Antibody mutations at the surface of an archaeal DUF1805 protein

A lysine on a helix, ringed by aromatic and acidic antibody side chains, was the most distinctive residue of this site on an archaeal DUF1805 domain-containing protein. All structures and binding outcomes below were computed, and none came from an assay.

Target sequence: MLIEQIPLENGCALGLRFEMQKYPLLVIRAEKGFLMCGYLNVSAAETLGDVAVKVKGVQSFGDMLKATVVEVTKFARELGVETGMTGREALEKMF

Starting antibody Fv: VH: DVQLQESGPGLVKPSQSLSLTCTVTGYSHNRDYYINWIRQFPGNELEWMGYINSGGNTKYNPSLKSRISITRDTSKNQFFLQLNPVTTEDTATYYCAREDFTTGLFEYWGQGTLVTVSA VL: DIKMTQSPSLMSASPGEKVTMTCSASSSVSTVYWYQQKPRSSPKPWIYLTKKLASGVPARFSGSGSGTSYSLTISSMEAEDAATYYCQQDRYFPYTFGAGTKLEIK

In silico complex, binder last:
């Protein structure tokens, strides 16, 4: 398991990497919400009222920041997060 | 602290394969990295060719997709560019550059190696 | 592919003059990067995330812009600033560079 501070423009995010069998479970949490990898379920985050954003096809924190946002919860949209943004752009709106 | 150096043949014949090595030395943290290959044509135009990251994942410029391969040997901190086949239009200075994953900046560049493709 | 258009392609400035060069993207990008290159040398990181100075870059340099329009400014030209400056975007693959602005000292 790896926990890493990720300094961004608007704040410092916290990255969590947990090795599954073949691919890592990846999360990057900002102050107001988080970016999730393909292992996690956006519908669950939506039901819980989370500010959450999903990217796919990622195997590192750097991949997460470069990847295109494919799903966004209602509360993430209220912060101006949209699908088609990069993970970095989405996280920057969550500080 | 981090240094990159490109090496490989300076002359390649058309229709053959171009193979280059990027050797990385100096202090390295246990963090994600992206090693990018960038070339500069005789008219000074820069072209991003692709990268390989700390997990071994690659991304390629679509213009080169069928011809390019980027690989690595983590035990030697070496990264390899292969371009096959080449034409005279692949004549350029080839750079490897290490990208800081938190900013996206190409922070460290090698000195570059000129590759001439000529019969 | 996003086309990055730099203007002017060539300019000259006397010591002490204010210098501004521009970089225009064919579609909106979120940020740009600038690299300085001198003859027979590799590009050097210069400005990142539109306005942040890379390590060792003199404070007379600044960057600004948003969307499709970005600029690099030197508040007071010095002889060592003569170089070619390239802008670059990373919002979309493939990453693309401008053709460069060559800045000469008068």

Numbering runs sequentially along each chain. Antibody residues are labelled heavy or light, and all others belong to the target. The lysine was Lys66, sharing its helix with Phe61, Gly62, Asp63 and Leu65, while another helix carried Arg88 and Glu89. Each step was compared with the parent, the best design up to then.

Step 1. The sequence containing heavy Tyr34→Phe/light Phe93→Tyr was predicted to bind more tightly and became the parent. Heavy position 34, in CDR-H1, gave up hydrogen bonds to Ser60, Gly62 and Asp63 but kept its ring against Gly62 and Lys66. Light Tyr93 only grazed Lys66. Elsewhere, heavy Asp32 gained packing on Phe61, and heavy Phe101 on Ile6, which may have outweighed the lost bonds.

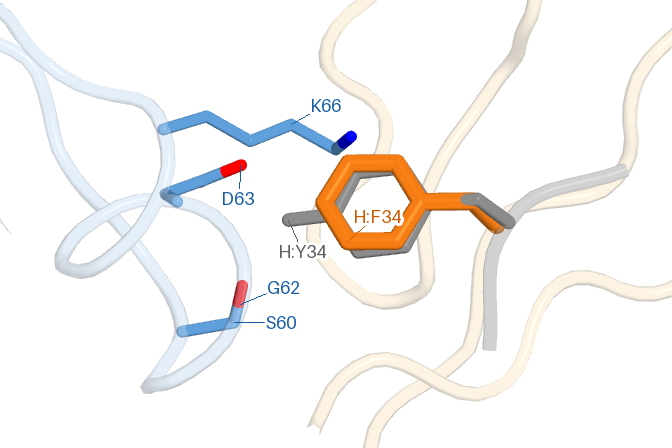
Heavy Tyr34→Phe with Ser60, Gly62, Asp63 and Lys66, showing the old side chain in gray, the new in orange and the target in blue. These views use one predicted model apiece and draw its polar contacts as dashes; a bond that most other predictions lack is treated as absent in the text.

Step 2. The modeled complex suggested that heavy Asn53→His/heavy Gly104→Glu tightened binding, and both were kept. Heavy position 53, in CDR-H2, traded its hydrogen bond to Asp63 for bonding and packing with Ser60. In CDR-H3, glycine had scarcely reached Arg88, whereas heavy Glu104 lay against it and formed a salt bridge. Heavy Asp32 also moved clear of the like-charged Glu4, though some packing on Glu4 and Phe61 was lost. Better charge pairing was a plausible cause.

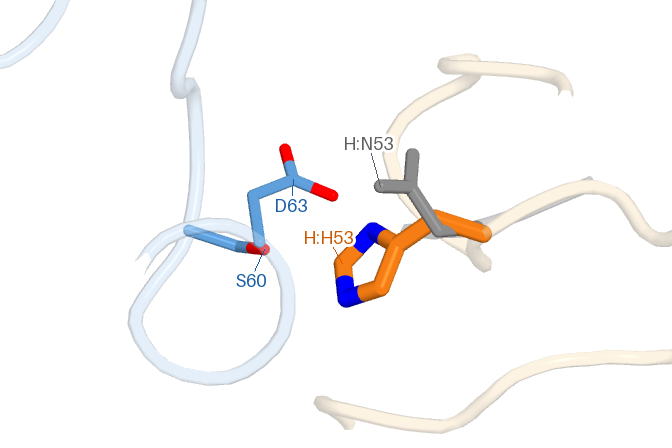
Heavy Asn53→His with Ser60 and Asp63.

Step 3. On this prediction, heavy Asp32→Gly/heavy Tyr51→Gly would make binding far weaker, so the parent stayed. Heavy Asp32 had hydrogen-bonded to the backbone of Phe61 and Gly62, and heavy Tyr51 had rested on Lys66. The variant could not be placed reliably, perhaps because glycine removed both supports and made the chain more flexible.

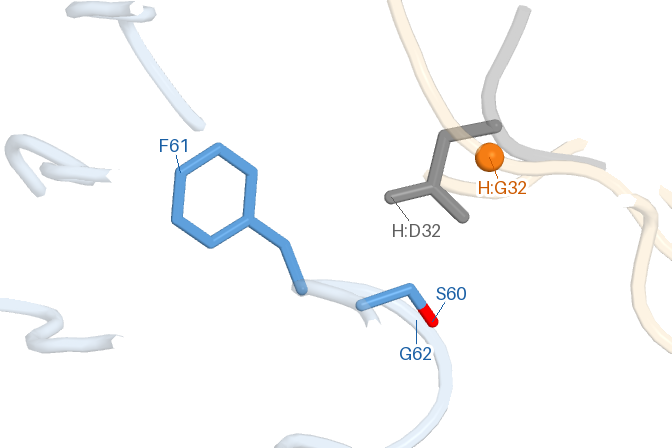
Heavy Asp32→Gly laid onto the parent's pose, with Ser60, Phe61 and Gly62.

Step 4. The sequence containing light Thr31→Tyr/light Lys52→Asn bound more tightly in the model and became the parent. Neither old side chain had held a steady contact in the previous parent. Now light Tyr31, in CDR-L1, packed on Arg88, and light Asn52, in CDR-L2, hydrogen-bonded to Glu9, which light Leu49 also reached. Aromatic rings pair well with arginine's flat, charged end, but either mutation could have supplied the gain.

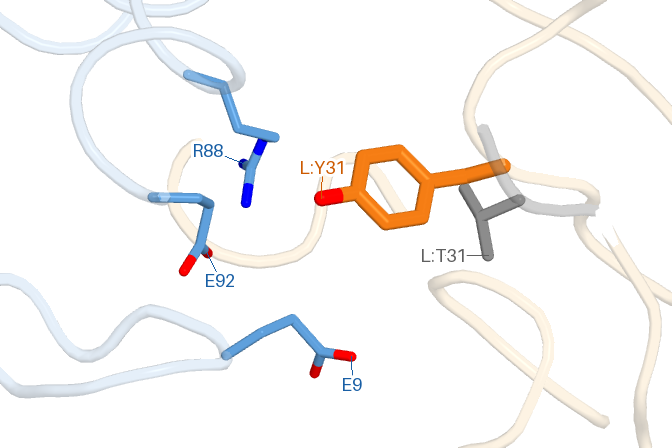
Light Thr31→Tyr with Glu9, Arg88 and Glu92.

Step 5. The modeled complex suggested that heavy Phe101→Asn/heavy Glu104→Tyr greatly loosened binding, and both were dropped. Heavy Phe101 had covered Glu4, Ile6, Phe61, Gly62 and Leu65, a largely nonpolar patch that a small amide would suit poorly. Tyrosine could not replace the salt bridge from heavy Glu104 to Arg88. No dependable pose emerged, so these explanations were inferences from the parent.

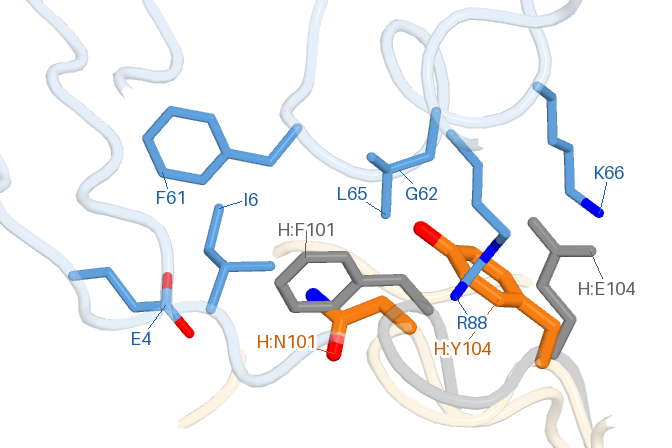
Heavy Phe101→Asn/heavy Glu104→Tyr laid onto the parent's pose, with Ile6, Phe61, Leu65, Lys66 and Arg88.

Step 6. Heavy Glu99→Ser/light Tyr31→Arg was predicted to make binding much weaker and was discarded. The model found no convincing arrangement. Serine removed the charge that had paired with Lys66, while arginine put a positive charge where a ring had met Arg88. Both could have spoiled the electrostatic match.

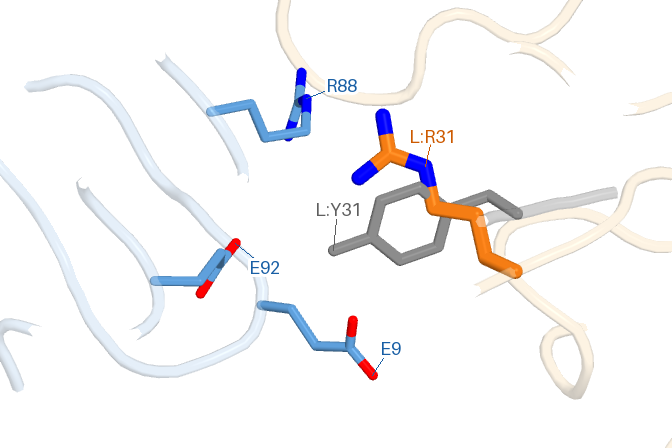
Light Tyr31→Arg with Glu9, Arg88 and Glu92.

Step 7. The sequence containing heavy Asp32→Trp/heavy Phe101→Leu was expected to bind far more loosely, leaving the parent in place. Its pose was uncertain. Tryptophan lacked the carboxylate that had bonded to the backbone of Phe61 and Gly62. Leucine remained hydrophobic but offered less surface to the patch around Ile6, and either change might have been responsible.

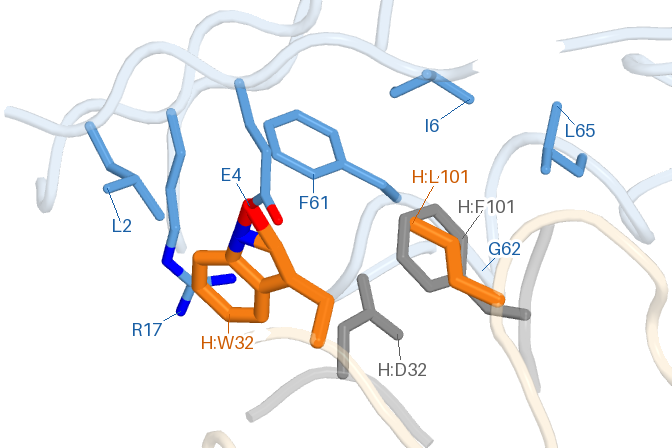
Heavy Asp32→Trp/heavy Phe101→Leu with Glu4, Ile6, Phe61, Gly62 and Leu65.

Step 8. The modeled complex suggested that light Ser30→Thr/light Tyr31→Leu loosened binding sharply, so neither was kept. Light Thr30 preserved serine's hydrogen bond and packing with Glu89, but light Leu31 lost steady contact with Arg88. The missing ring was therefore the likelier cause.

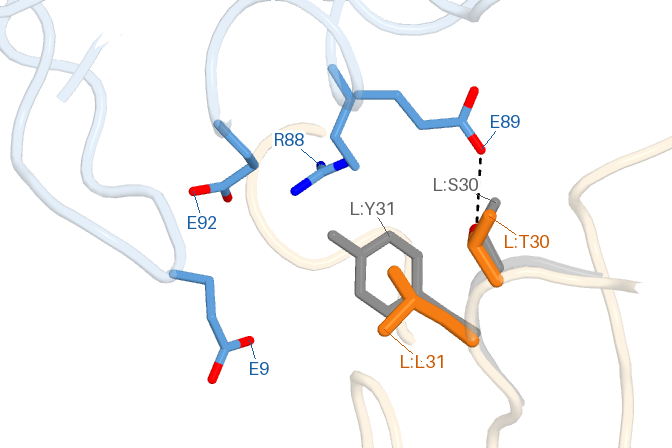
Light Ser30→Thr/light Tyr31→Leu with Arg88, Glu89 and Glu92.

Step 9. On this prediction, heavy His53→Tyr/heavy Phe101→Thr/heavy Thr103→Asp would make binding far weaker, and the parent was retained. Heavy His53 had engaged Ser60, and heavy Thr103 had only brushed Arg88. Without a trustworthy pose the mutations could not be separated, although the large ring at heavy position 101 had again been removed.

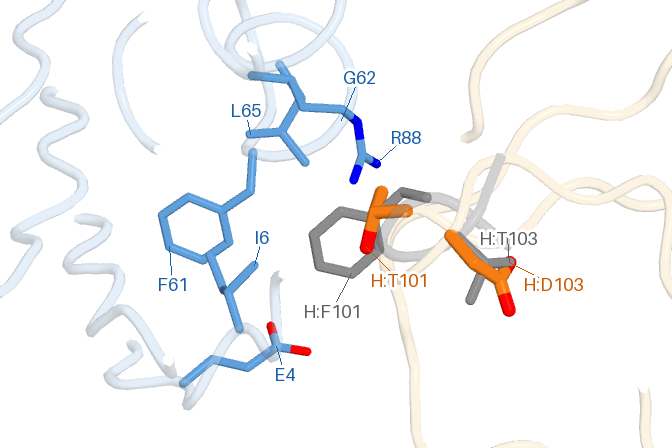
Heavy Phe101→Thr/heavy Thr103→Asp laid onto the parent's pose, with Ile6, Phe61, Leu65 and Arg88.

Step 10. The sequence containing heavy Tyr51→Thr/light Tyr95→Phe bound much more loosely in the model and was set aside. Heavy Thr51 no longer packed on Lys66, and light Phe95, in CDR-L3, lacked the hydroxyl that had hydrogen-bonded to it. Light Arg91 also lost packing on Glu89. The lysine appeared to benefit from both nonpolar cover and polar partners.

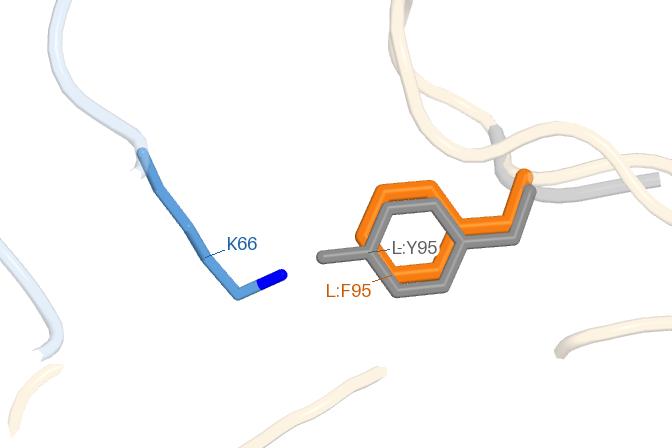
Light Tyr95→Phe with Lys66.

Step 11. The modeled complex suggested that light Leu49→Tyr/light Tyr93→Gln loosened binding, and the parent stayed. Light Tyr49 kept leucine's packing on Glu9 and added packing and a hydrogen bond with Arg88. Light Gln93 lost a marginal touch on Lys66, and light Arg91 slipped off Thr86. These mixed changes did not clearly explain the result.

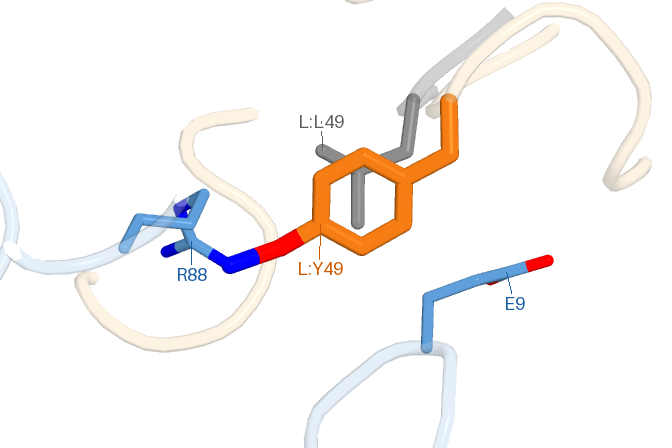
Light Leu49→Tyr with Glu9 and Arg88.

Step 12. On this prediction, heavy His53→Asn/heavy Phe101→Trp/light Asp90→Asn would make binding stronger, and all were carried forward. Heavy Asn53 left Ser60 and recovered its bond to Asp63. Light position 90 lost a faint contact with Lys66. Heavy Trp101 covered Ile6, Phe61, Gly62 and Leu65, without the earlier Glu4 contact or backbone bond to Arg88. Heavy Asp32 and heavy Asn57 lost bonds to Gly62 and Asp63, respectively. The broader ring may have filled the patch better, but its effect was not isolated.

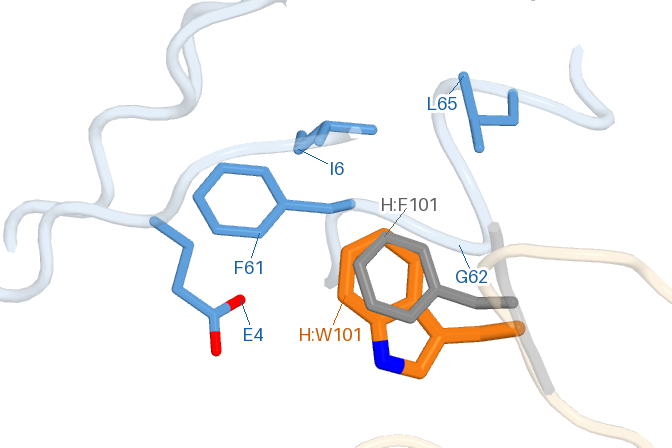
Heavy Phe101→Trp with Glu4, Ile6, Phe61, Gly62 and Leu65.

Step 13. The sequence containing light Leu49→Tyr/light Arg91→Leu was predicted to bind far more loosely and was rejected. Light Arg91 had formed a salt bridge with Glu89, bonded to the Gly84 backbone and packed on Thr86 and Glu89. Leucine kept only the Glu89 packing. That loss probably outweighed new bonds from light Tyr49 and the heavy Trp101 backbone to Arg88, and from heavy Glu104 to Lys66.

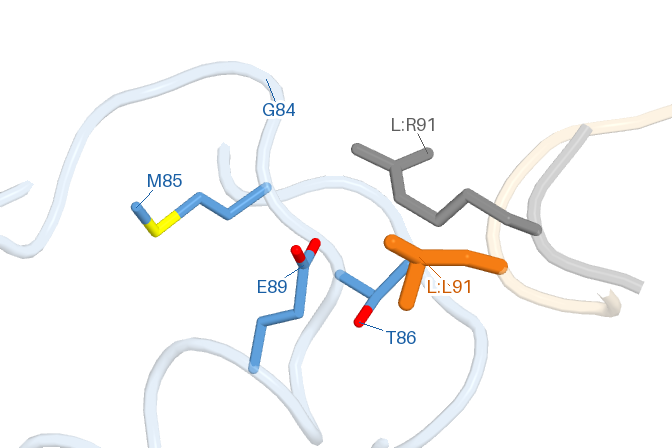
Light Arg91→Leu with Gly84, Met85, Thr86 and Glu89.

Step 14. The modeled complex suggested that light Leu49→Gln/light Arg91→His greatly loosened binding, so the parent remained. Light His91 still packed on and hydrogen-bonded to Glu89 but, being shorter and mostly neutral, lost the salt bridge and the reach to Gly84 and Thr86. Light Gln49 left Glu9 and barely met Arg88, while light Asn52 lost its Glu9 bond. Both changes may have contributed.

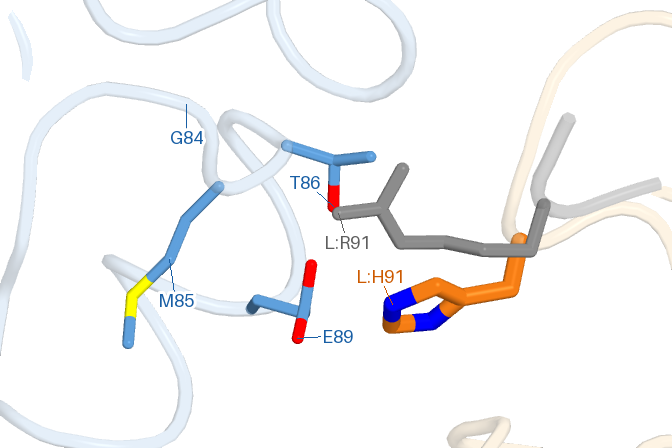
Light Arg91→His with Gly84, Met85, Thr86 and Glu89.

Step 15. On this prediction, heavy Glu104→Gly/light Lys51→Ser would make binding much weaker, and neither was adopted. Glycine gave up the packing and salt bridge with Arg88, whereas light position 51 lost only a glancing contact with Glu9. Together with step 2, this pointed to the glutamate as the likelier determinant.

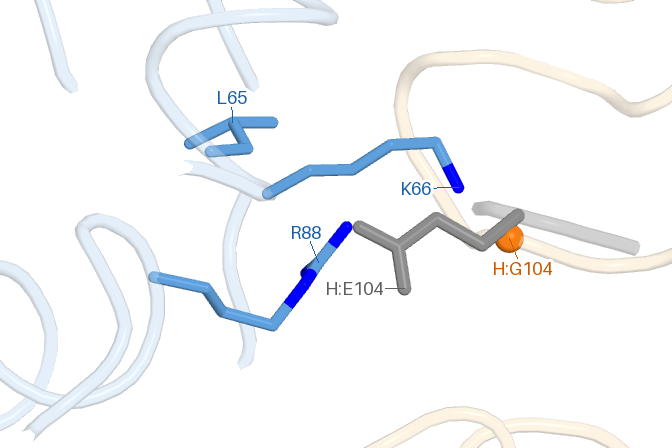
Heavy Glu104→Gly with Leu65, Lys66 and Arg88.

The best design came from step 12, with a confidently modeled interface and far stronger predicted binding than the start. It carried heavy Tyr34→Phe/Phe101→Trp/Gly104→Glu and light Thr31→Tyr/Lys52→Asn/Asp90→Asn/Phe93→Tyr.

Final sequence: VH: DVQLQESGPGLVKPSQSLSLTCTVTGYSHNRDYFINWIRQFPGNELEWMGYINSGGNTKYNPSLKSRISITRDTSKNQFFLQLNPVTTEDTATYYCAREDWTTELFEYWGQGTLVTVSA VL: DIKMTQSPSLMSASPGEKVTMTCSASSSVSYVYWYQQKPRSSPKPWIYLTKNLASGVPARFSGSGSGTSYSLTISSMEAEDAATYYCQQNRYYPYTFGAGTKLEIK

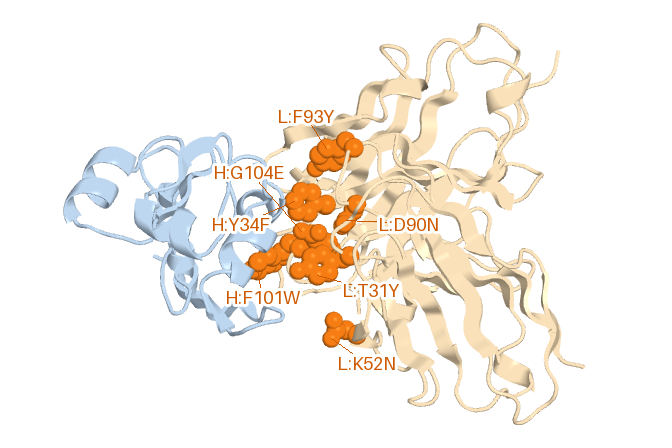
The final complex, with the target in pale blue, the antibody in pale orange and side chains differing from the start as orange spheres.

For this target, the predictions favored a large aromatic at heavy position 101 over Ile6, Phe61, Gly62 and Leu65. They also favored giving each basic residue both an acid and aromatic cover. Lys66 took heavy Glu99, the rings of heavy Phe34 and heavy Tyr51, and the hydroxyl of light Tyr95. Arg88 took heavy Glu104 and light Tyr31, with a backbone bond from heavy Thr102.

Glu89 was best served by the long, positive light Arg91, supported by a small hydroxyl side chain at light position 30. Glu9 suited light Leu49 and light Asn52, and Asp63 suited heavy Asn53. Because mutations came in groups, these individual preferences remained inferences. The predictions argued against shrinking the rings at heavy positions 51 and 101 or light position 31, removing salt-bridge partners, and replacing heavy Asp32 or light Leu49 in the combinations tried.